# Side-chain swaps in a minibinder against a Streptomyces SnoaL-like protein

The target was a SnoaL-like protein from an unclassified Streptomyces.

Target sequence: MTEPVTDPATDPVTGSEPPSSAAAVRTYHEARFRGDVATAAAQLGPGFRFRSPFLTSDSPTGHLDGLDGLLSIVTAVDLISELYAEDRATLVYDVHTASPAGIQRTAEHFHLHQGRITAITLIFDSAPWQSLMAAAGPAAALRPTVTDPTQPAARHLHLAP

Starting binder: MPGRKPEVILILWVRRRGSREPPRLVIIPIYRRDVDSPARVRELQLQYEQRGIELVGALRLPR

Predicted structure:
């Protein structure tokens, strides 16, 4: 590398265009965080596989299910690093969340084939989420204090008069 | 739902019945504070059970 970072603006025909992985990965990253599932999914290729601390998926778009829910708590995404090679890429970024998990430093490692993403490994610290799960307990823990099968809270919700 | 902040979020942890993998996290935004969150969670739990998915835990924020 010549470090002519000073010269990326030599204009039109730089002899060193980014690998095609950059186009697919940047499009995927930006689309995913704006909620554009169709555009994000379009960057994925045959045989796509996804792995994270909470999900393994071999379906073409299974890891994008529920994206709108996740984005409802995302308040900012700060890109820290991006590295591109012919058939690989890595992004590191901070996801700011409106949740007790706070800011989630995240890395994504991508495998590509012919300009399409064929595998993603998503890496982040799962411990804050596991702590939230432990504090939450079973679904029954959300029952109202007056939830008794014979005294449904919704039926007489504090309806005085 | 671009541009709206939820009044409540439900954080759910789900897992395919019998799986040894870590539970998957699902976030459900609720845009009205007066929604009966425990009832909503029970509805979701029944829907998941029909699909062979166990609801392992749930958390309402704000509490």
């Amino acid at each position: 590398m010549t470090e002519p970072v000073t010269d990326p603006a030599t204009d039109p025909v730089t002899g060193s265009e980014p690998p095609s992985s950059a186009a697919a990965v940047r499009t995927y990253h930006e689309a995913r965080f704006r909620g554009d599932v169709a555009t994000a999914a379009a960057q994925l290729g045959p045989g796509f596989r996804f792995r994270s601390p909470f999900l393994t998926s071999d379906s073409p778009t299974g890891h994008l299910d529920g994206l709108d829910g996740l984005l409802s708590i995302v308040t900012a995404v700060d890109l820290i690093s991006e590295l591109y090679a012919e058939d690989r890429a890595t992004l590191v970024y901070d996801v700011h969340t409106a949740s007790p998990a706070g800011i989630q430093r995240t890395a994504e490692h991508f495998h590509l084939h012919q300009g399409r993403i064929t595998a993603i490994t998503l890496i982040f610290d799962s411990a804050p989420w596991q702590s939230l799960m432990a504090a939450a307990g079973p679904a029954a823990a959300l029952r109202p204090t007056v939830t008794d099968p014979t005294q449904p809270a919704a039926r007489h919700l504090h309806l005085a008069p | 739902m671009p541009g709206r902040k939820p009044e409540v979020i439900l954080i759910l942890w789900v897992r395919r019945r019998g799986s040894r993998e870590p539970p998957r996290l699902v976030i459900i935004p609720i845009y009205r504070r007066d929604v009966d969150s425990p009832a909503r969670v029970r509805e979701l739990q029944l829907q998941y059970e029909q699909r062979g998915i166990e609801l392992v835990g749930a958390l309402r924020l704000p509490r």

All structures were computed, and every effect on binding was judged from the modelled interface rather than measured.

## The binder's helix and sheet

Mutant 1 swapped P to E at position 38 and R to Q at position 42 in the binder's helix. P38 had rested on target L142, R143 and P144, while R42 only grazed P144. The mutant was predicted to keep its affinity. E38 retained R143 alone and Q42 had no steady contact, suggesting that the lost contacts mattered little. The starting binder remained the reference, the design on which further swaps were made.

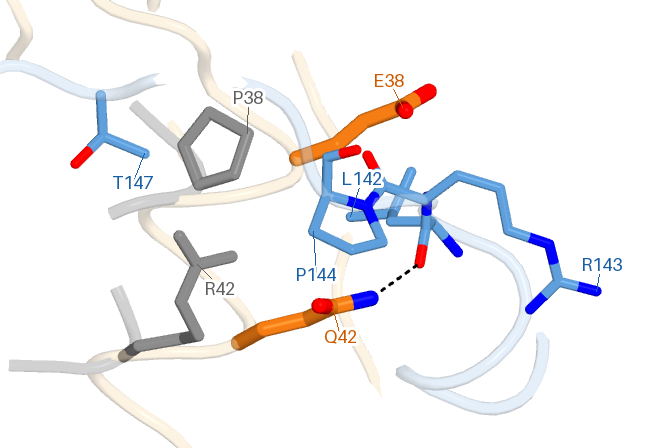
P to E at position 38 and R to Q at position 42 near target L142, R143 and P144, with old side chains gray, new ones orange and target residues blue. The close-ups each come from a single predicted structure, whose polar contacts are dashed; the text counts only contacts that most of the models share.

Mutant 2 combined Q to H at position 45, L to Q at position 55 and R to G at position 60. Binder L55 had packed on target A139; Q45 and R60 had brushed A139 and L142, respectively. The computed effect was strongly unfavorable, with no reliable binding geometry. A polar group at 55 or a flexible glycine at 60 may have unsettled the third strand.

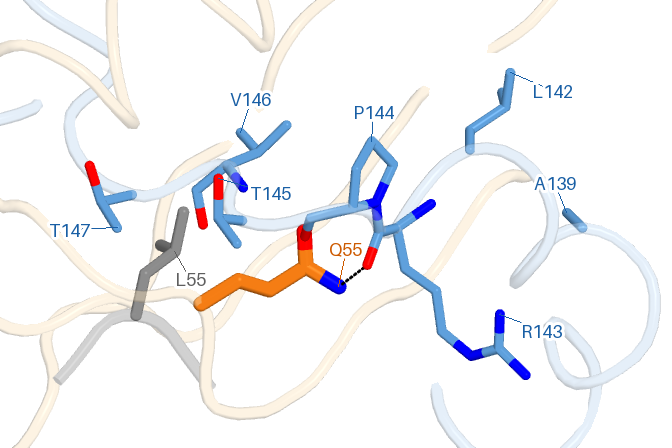
L to Q at position 55 near target A139 and L142.

Mutant 3 swapped I to F at position 9 and W to I at position 13, in the first strand. I9 had contacted target I73, and W13 had covered L132 and M133. This was likely a far poorer binder than the reference, and it could not be placed with confidence. Loss of the broad indole or crowding at 9 could have been responsible.

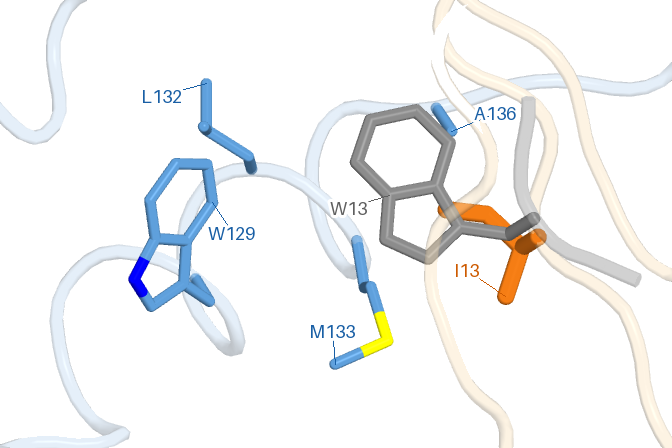
W to I at position 13 beside target W129, L132 and M133.

Mutant 4 carried I to R at position 27, G to A at position 57 and P to R at position 62. I27, in the second strand, had sat against target G69, L70 and I73; G57 had skimmed G137 to A139, and P62 had no regular partner. Predicted binding worsened sharply, leaving no dependable pose. A charge facing a nonpolar helical surface was a plausible cause, though it was not tested alone.

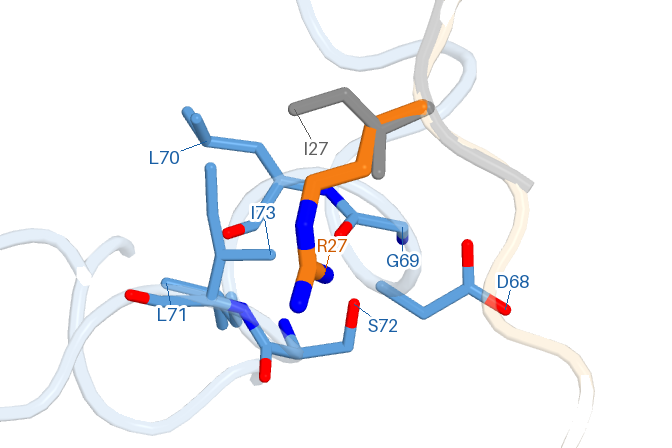
I to R at position 27, overlaid on the earlier pose near target G69, L70 and I73.

Mutant 5 introduced P to V at position 6, V to P at position 56 and L to E at position 59. P6 had touched target S72, V56 had lain loosely along G137 to A139, and L59 had packed on L132 and A136. Expected affinity decreased greatly, and the complex was uncertain. Proline removes a backbone hydrogen-bond donor and glutamate is costly to bury, so either could have disrupted the third strand's fit.

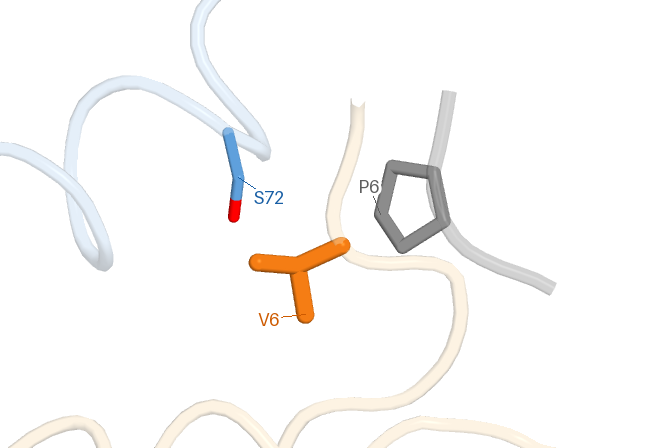
P to V at position 6, overlaid on the earlier pose near target S72.

Mutant 6 swapped I to A at position 9 and W to Y at position 13, replacing the binder's contacts with target I73 and with L132 and M133. It was predicted to lose affinity. In a shifted pose, A9 scarcely reached I73, while Y13 kept M133, lost L132 and hydrogen-bonded to the backbone of W129 and M133. The polar gains apparently did not repay the lost nonpolar packing.

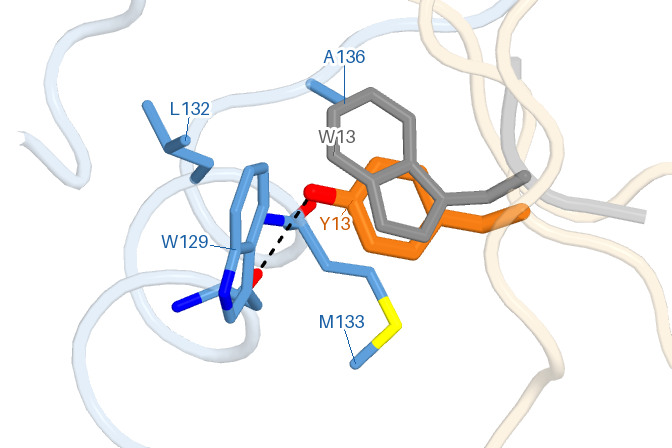
W to Y at position 13 beside target W129, L132 and M133.

Mutant 7 paired P to K at position 29 with Y to E at position 31. P29 had lain on target G69 and S72, and Y31 had grazed S72. The computational call was unfavorable. The binder shifted, K29 kept only S72, and E31 had no lasting contact. Long, charged side chains perhaps fitted this helix less closely than the rings had.

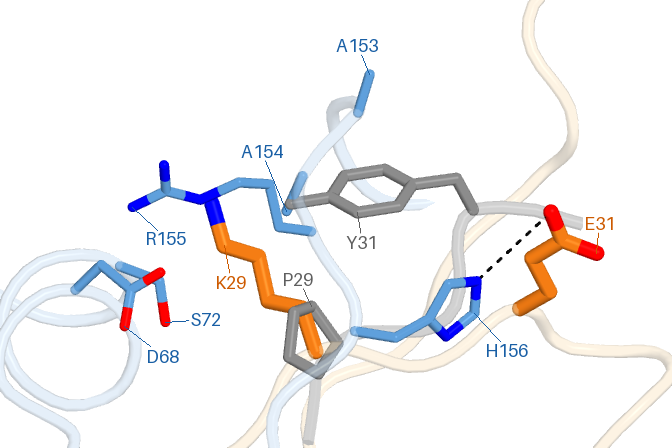
P to K at position 29 and Y to E at position 31 near target D68 and S72, with the old binder overlaid on the new pose.

Mutant 8 combined I to V at position 27, A to G at position 58 and R to G at position 60. I27 had covered target G69, L70 and I73. A58 had formed a backbone hydrogen bond with G137 and packed on L142, which R60 also brushed. The mutant was likely much weaker than the reference and had no trustworthy pose. Valine may have underfilled its site, or the glycines may have loosened the strand.

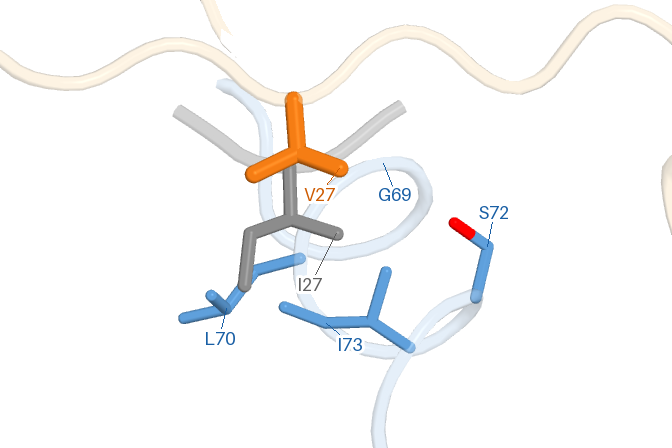
I to V at position 27 beside target G69, L70 and I73.

Mutant 9 carried L to V at position 25, P to E at position 29 and R to M at position 42. L25 had packed on target W129, P29 on G69 and S72, and R42 had been marginally near P144. Modelled binding worsened greatly, without a settled arrangement. Shortening the side chain facing W129 or again putting a charge at 29 might have explained this.

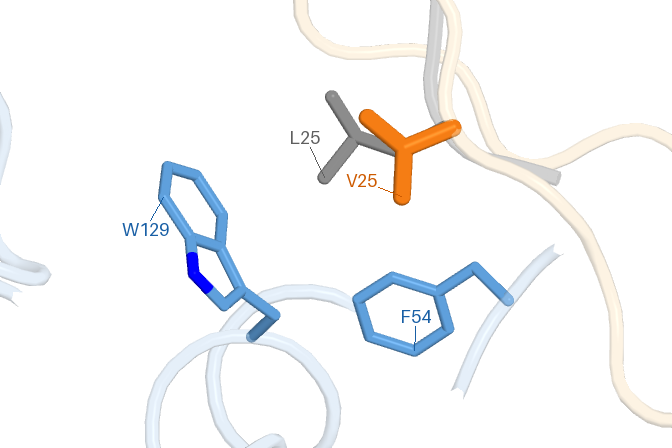
L to V at position 25, overlaid on the earlier pose near target F54 and W129.

## The first and third strands against the target's helix and loops

Mutant 10 swapped W to Y at position 13, L to I at position 55 and A to S at position 58. The old residues had met target L132 and M133, A139, and G137 and L142, respectively. Predicted affinity fell steeply, and no convincing complex emerged. Tyrosine at 13 had allowed a pose in mutant 6, so the third-strand swaps possibly added to the damage.

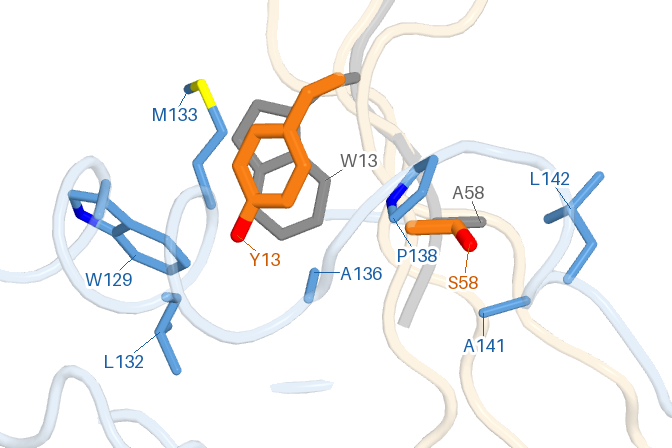
A to S at position 58 and W to Y at position 13 near target L132, M133 and L142.

Mutant 11 swapped L to Y at position 59 and L to H at position 61. L59 had packed on target L132 and A136, and L61 on P100. The mutant was predicted to gain affinity and became the reference. The pose shifted, but both new residues kept the same partners. Flat rings may have suited these surfaces better, although the contacts alone did not explain the gain.

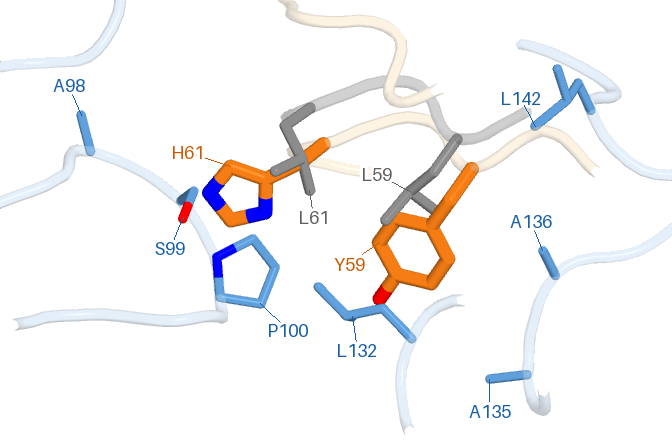
L to Y at position 59 and L to H at position 61 near target P100, L132 and A136.

Mutant 12 introduced I to E at position 11, R to H at position 33 and Y to F at position 59. In the new reference, I11 had touched target W129, Y59 had touched L132 and A136, and R33 had no steady partner. The computed effect was highly unfavorable, with the binder's placement unresolved. A carboxylate against tryptophan seemed a likelier cause than the lost hydroxyl.

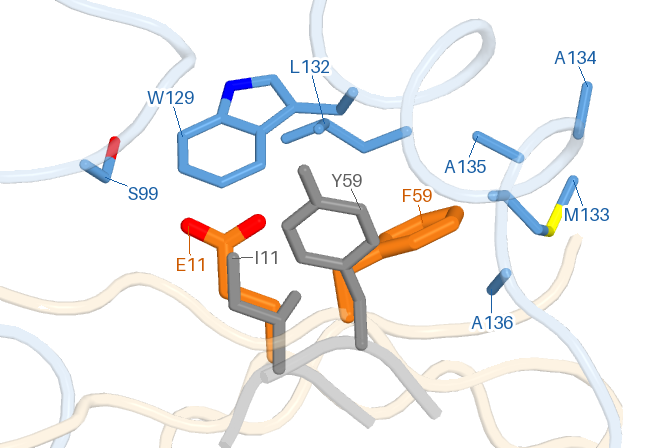
Y to F at position 59 and I to E at position 11, overlaid on the earlier pose near target W129, L132 and A136.

Mutant 13 paired I to F at position 11 with V to L at position 56. I11 had packed on target W129, whereas V56 had no consistent contact. This was likely a poorer binder than the reference. As the pose moved, F11 reached S99, W129 and L132, L56 skimmed G137 to A139, and binder Y59 gained A135. These added contacts left the decline unexplained.

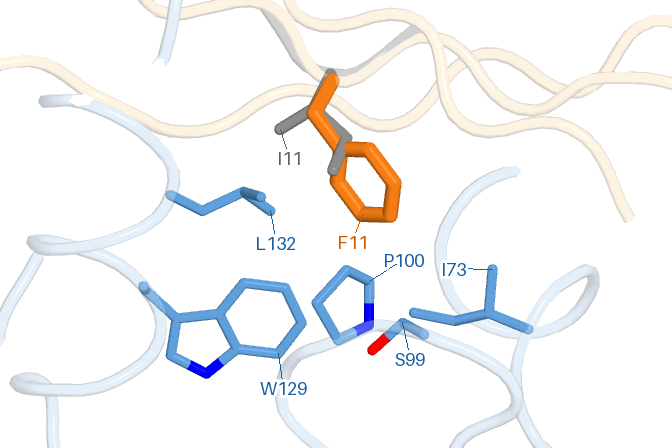
I to F at position 11 near target S99, W129 and L132.

## The sheet's face and edge

Mutant 14 carried L to F at position 10, P to R at position 23 and P to R at position 29. L10 had made no stable target contact, P23 had rested on target M133, and P29 on S72. Predicted binding worsened severely, and no pose was credible. Flexible, charged arginines may have removed both the packing and the backbone restraint of the prolines.

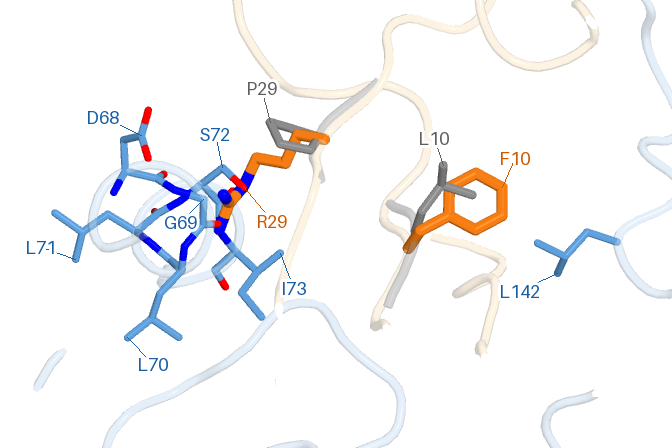
P to R at position 29 and L to F at position 10, overlaid on the earlier pose near target G69, S72 and L142.

Mutant 15 swapped I to T at position 9 and G to L at position 57. I9 had contacted target I73 and S99, and G57 had only grazed G137. Expected affinity decreased. In the shifted complex, L57 packed on M133, A136 and G137, but T9 kept only I73 and binder P6 left S72. Reduced packing around position 9 may have outweighed the leucine's new contacts.

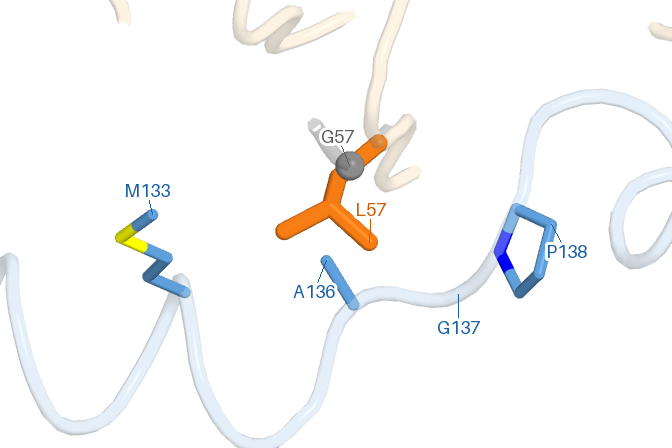
G to L at position 57 beside target M133, A136 and G137.

Mutant 16 combined I to T at position 9, I to F at position 11 and G to L at position 57. I9 had met target I73 and S99, I11 had met W129, and G57 had brushed G137. The mutant was predicted to gain affinity and replaced mutant 11 as the reference.

The pose shifted, and F11 spanned target I73, S99, W129 and L132, while T9 and L57 packed as in mutant 15. Binder V56 gained a backbone hydrogen bond with A139, and Y59 reached P100 and A135. Only F11 distinguished this mutant from mutant 15, so it made the difference in this background. Given mutant 13, the ring probably needed suitable neighbors, perhaps filling space vacated by the smaller threonine.

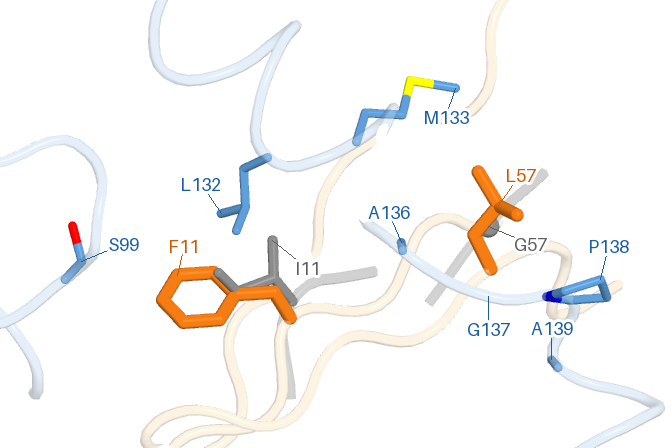
I to F at position 11 and G to L at position 57 near target S99, L132, M133 and A136.

Mutant 17 introduced P to V at position 2, P to A at position 38 and V to L at position 56. P2 had no steady partner, P38 had packed on target P144, and V56 had bonded to A139 through its backbone. The computational call was favorable, and this became the reference.

V2 stayed free, A38 touched L142 as well as P144, and L56 preserved the backbone bond. With a shift in pose, binder L57 lost A136, but V41 gained A139, and R60 packed on L142 and hydrogen-bonded to the backbone of R143. Closer seating against this target loop was a reasonable explanation, although no single swap could be credited.

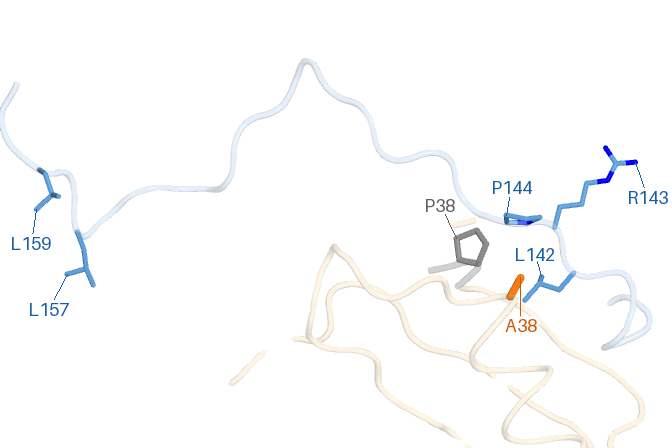
P to A at position 38 beside target L142, R143 and P144.

Mutant 18 carried F to Y at position 11, P to R at position 23 and L to I at position 57. F11 had contacted target I73, S99, W129 and L132, while P23 and L57 had both packed on M133. It was likely a far poorer binder than the reference and lacked a reliable pose. A buried hydroxyl, or a charge or altered branching beside M133, could each have spoiled the fit.

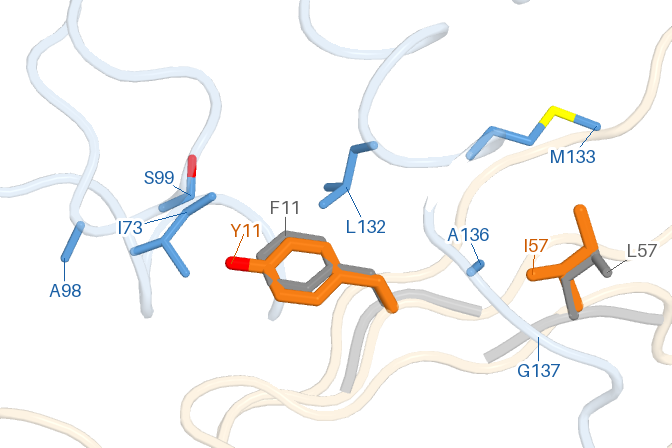
F to Y at position 11 and L to I at position 57, overlaid on the earlier pose near target I73, L132 and M133.

## The interface as a whole

Mutant 17, which retained the swaps of mutants 11 and 16, was the best design. Its interface was modelled with confidence, and its predicted binding was far better than that of the starting binder.

Final binder: MVGRKPEVTLFLWVRRRGSREPPRLVIIPIYRRDVDSAARVRELQLQYEQRGIELLLAYRHPR

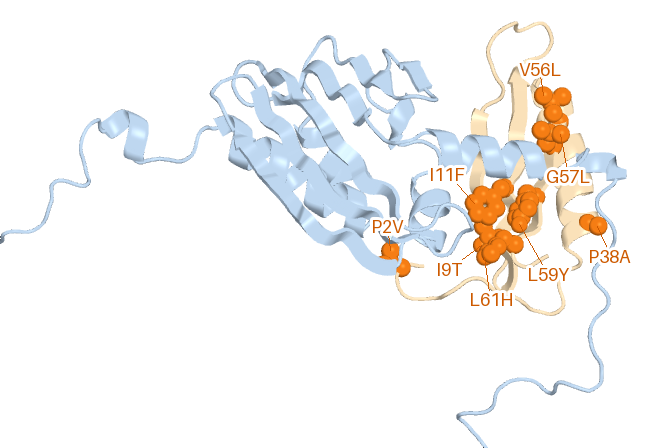
The final complex, with the target pale blue, the binder pale orange and side chains differing from the start as orange spheres.

The predictions favored a largely nonpolar sheet face on the binder. Phenylalanine at 11, accompanied by T9 and L57, bridged target I73, S99, W129 and L132. Tryptophan at 13 covered L132, M133 and A136, while the aliphatic L25 met W129 and I27 met G69, L70 and I73. Compact prolines at 23 and 29 lay on M133 and S72, and the rings of Y59 and H61 both reached P100.

Along the target loop from G137 to P144, the predictions favored an intact third strand, with backbone hydrogen bonds from binder positions 56 and 58. Nonpolar A38, V41 and L55 packed on this loop, and R60 bonded to the backbone of R143.

Mutants predicted to bind more weakly included those with charges at 11, 23, 27, 29 or 59, smaller side chains at 13, 25 or 27, proline at 56, or glycine at 58 or 60. These swaps all came in combinations, so they stood as features to avoid provisionally. Added bulk was favored only in some settings, and extra contacts alone did not ensure stronger predicted binding.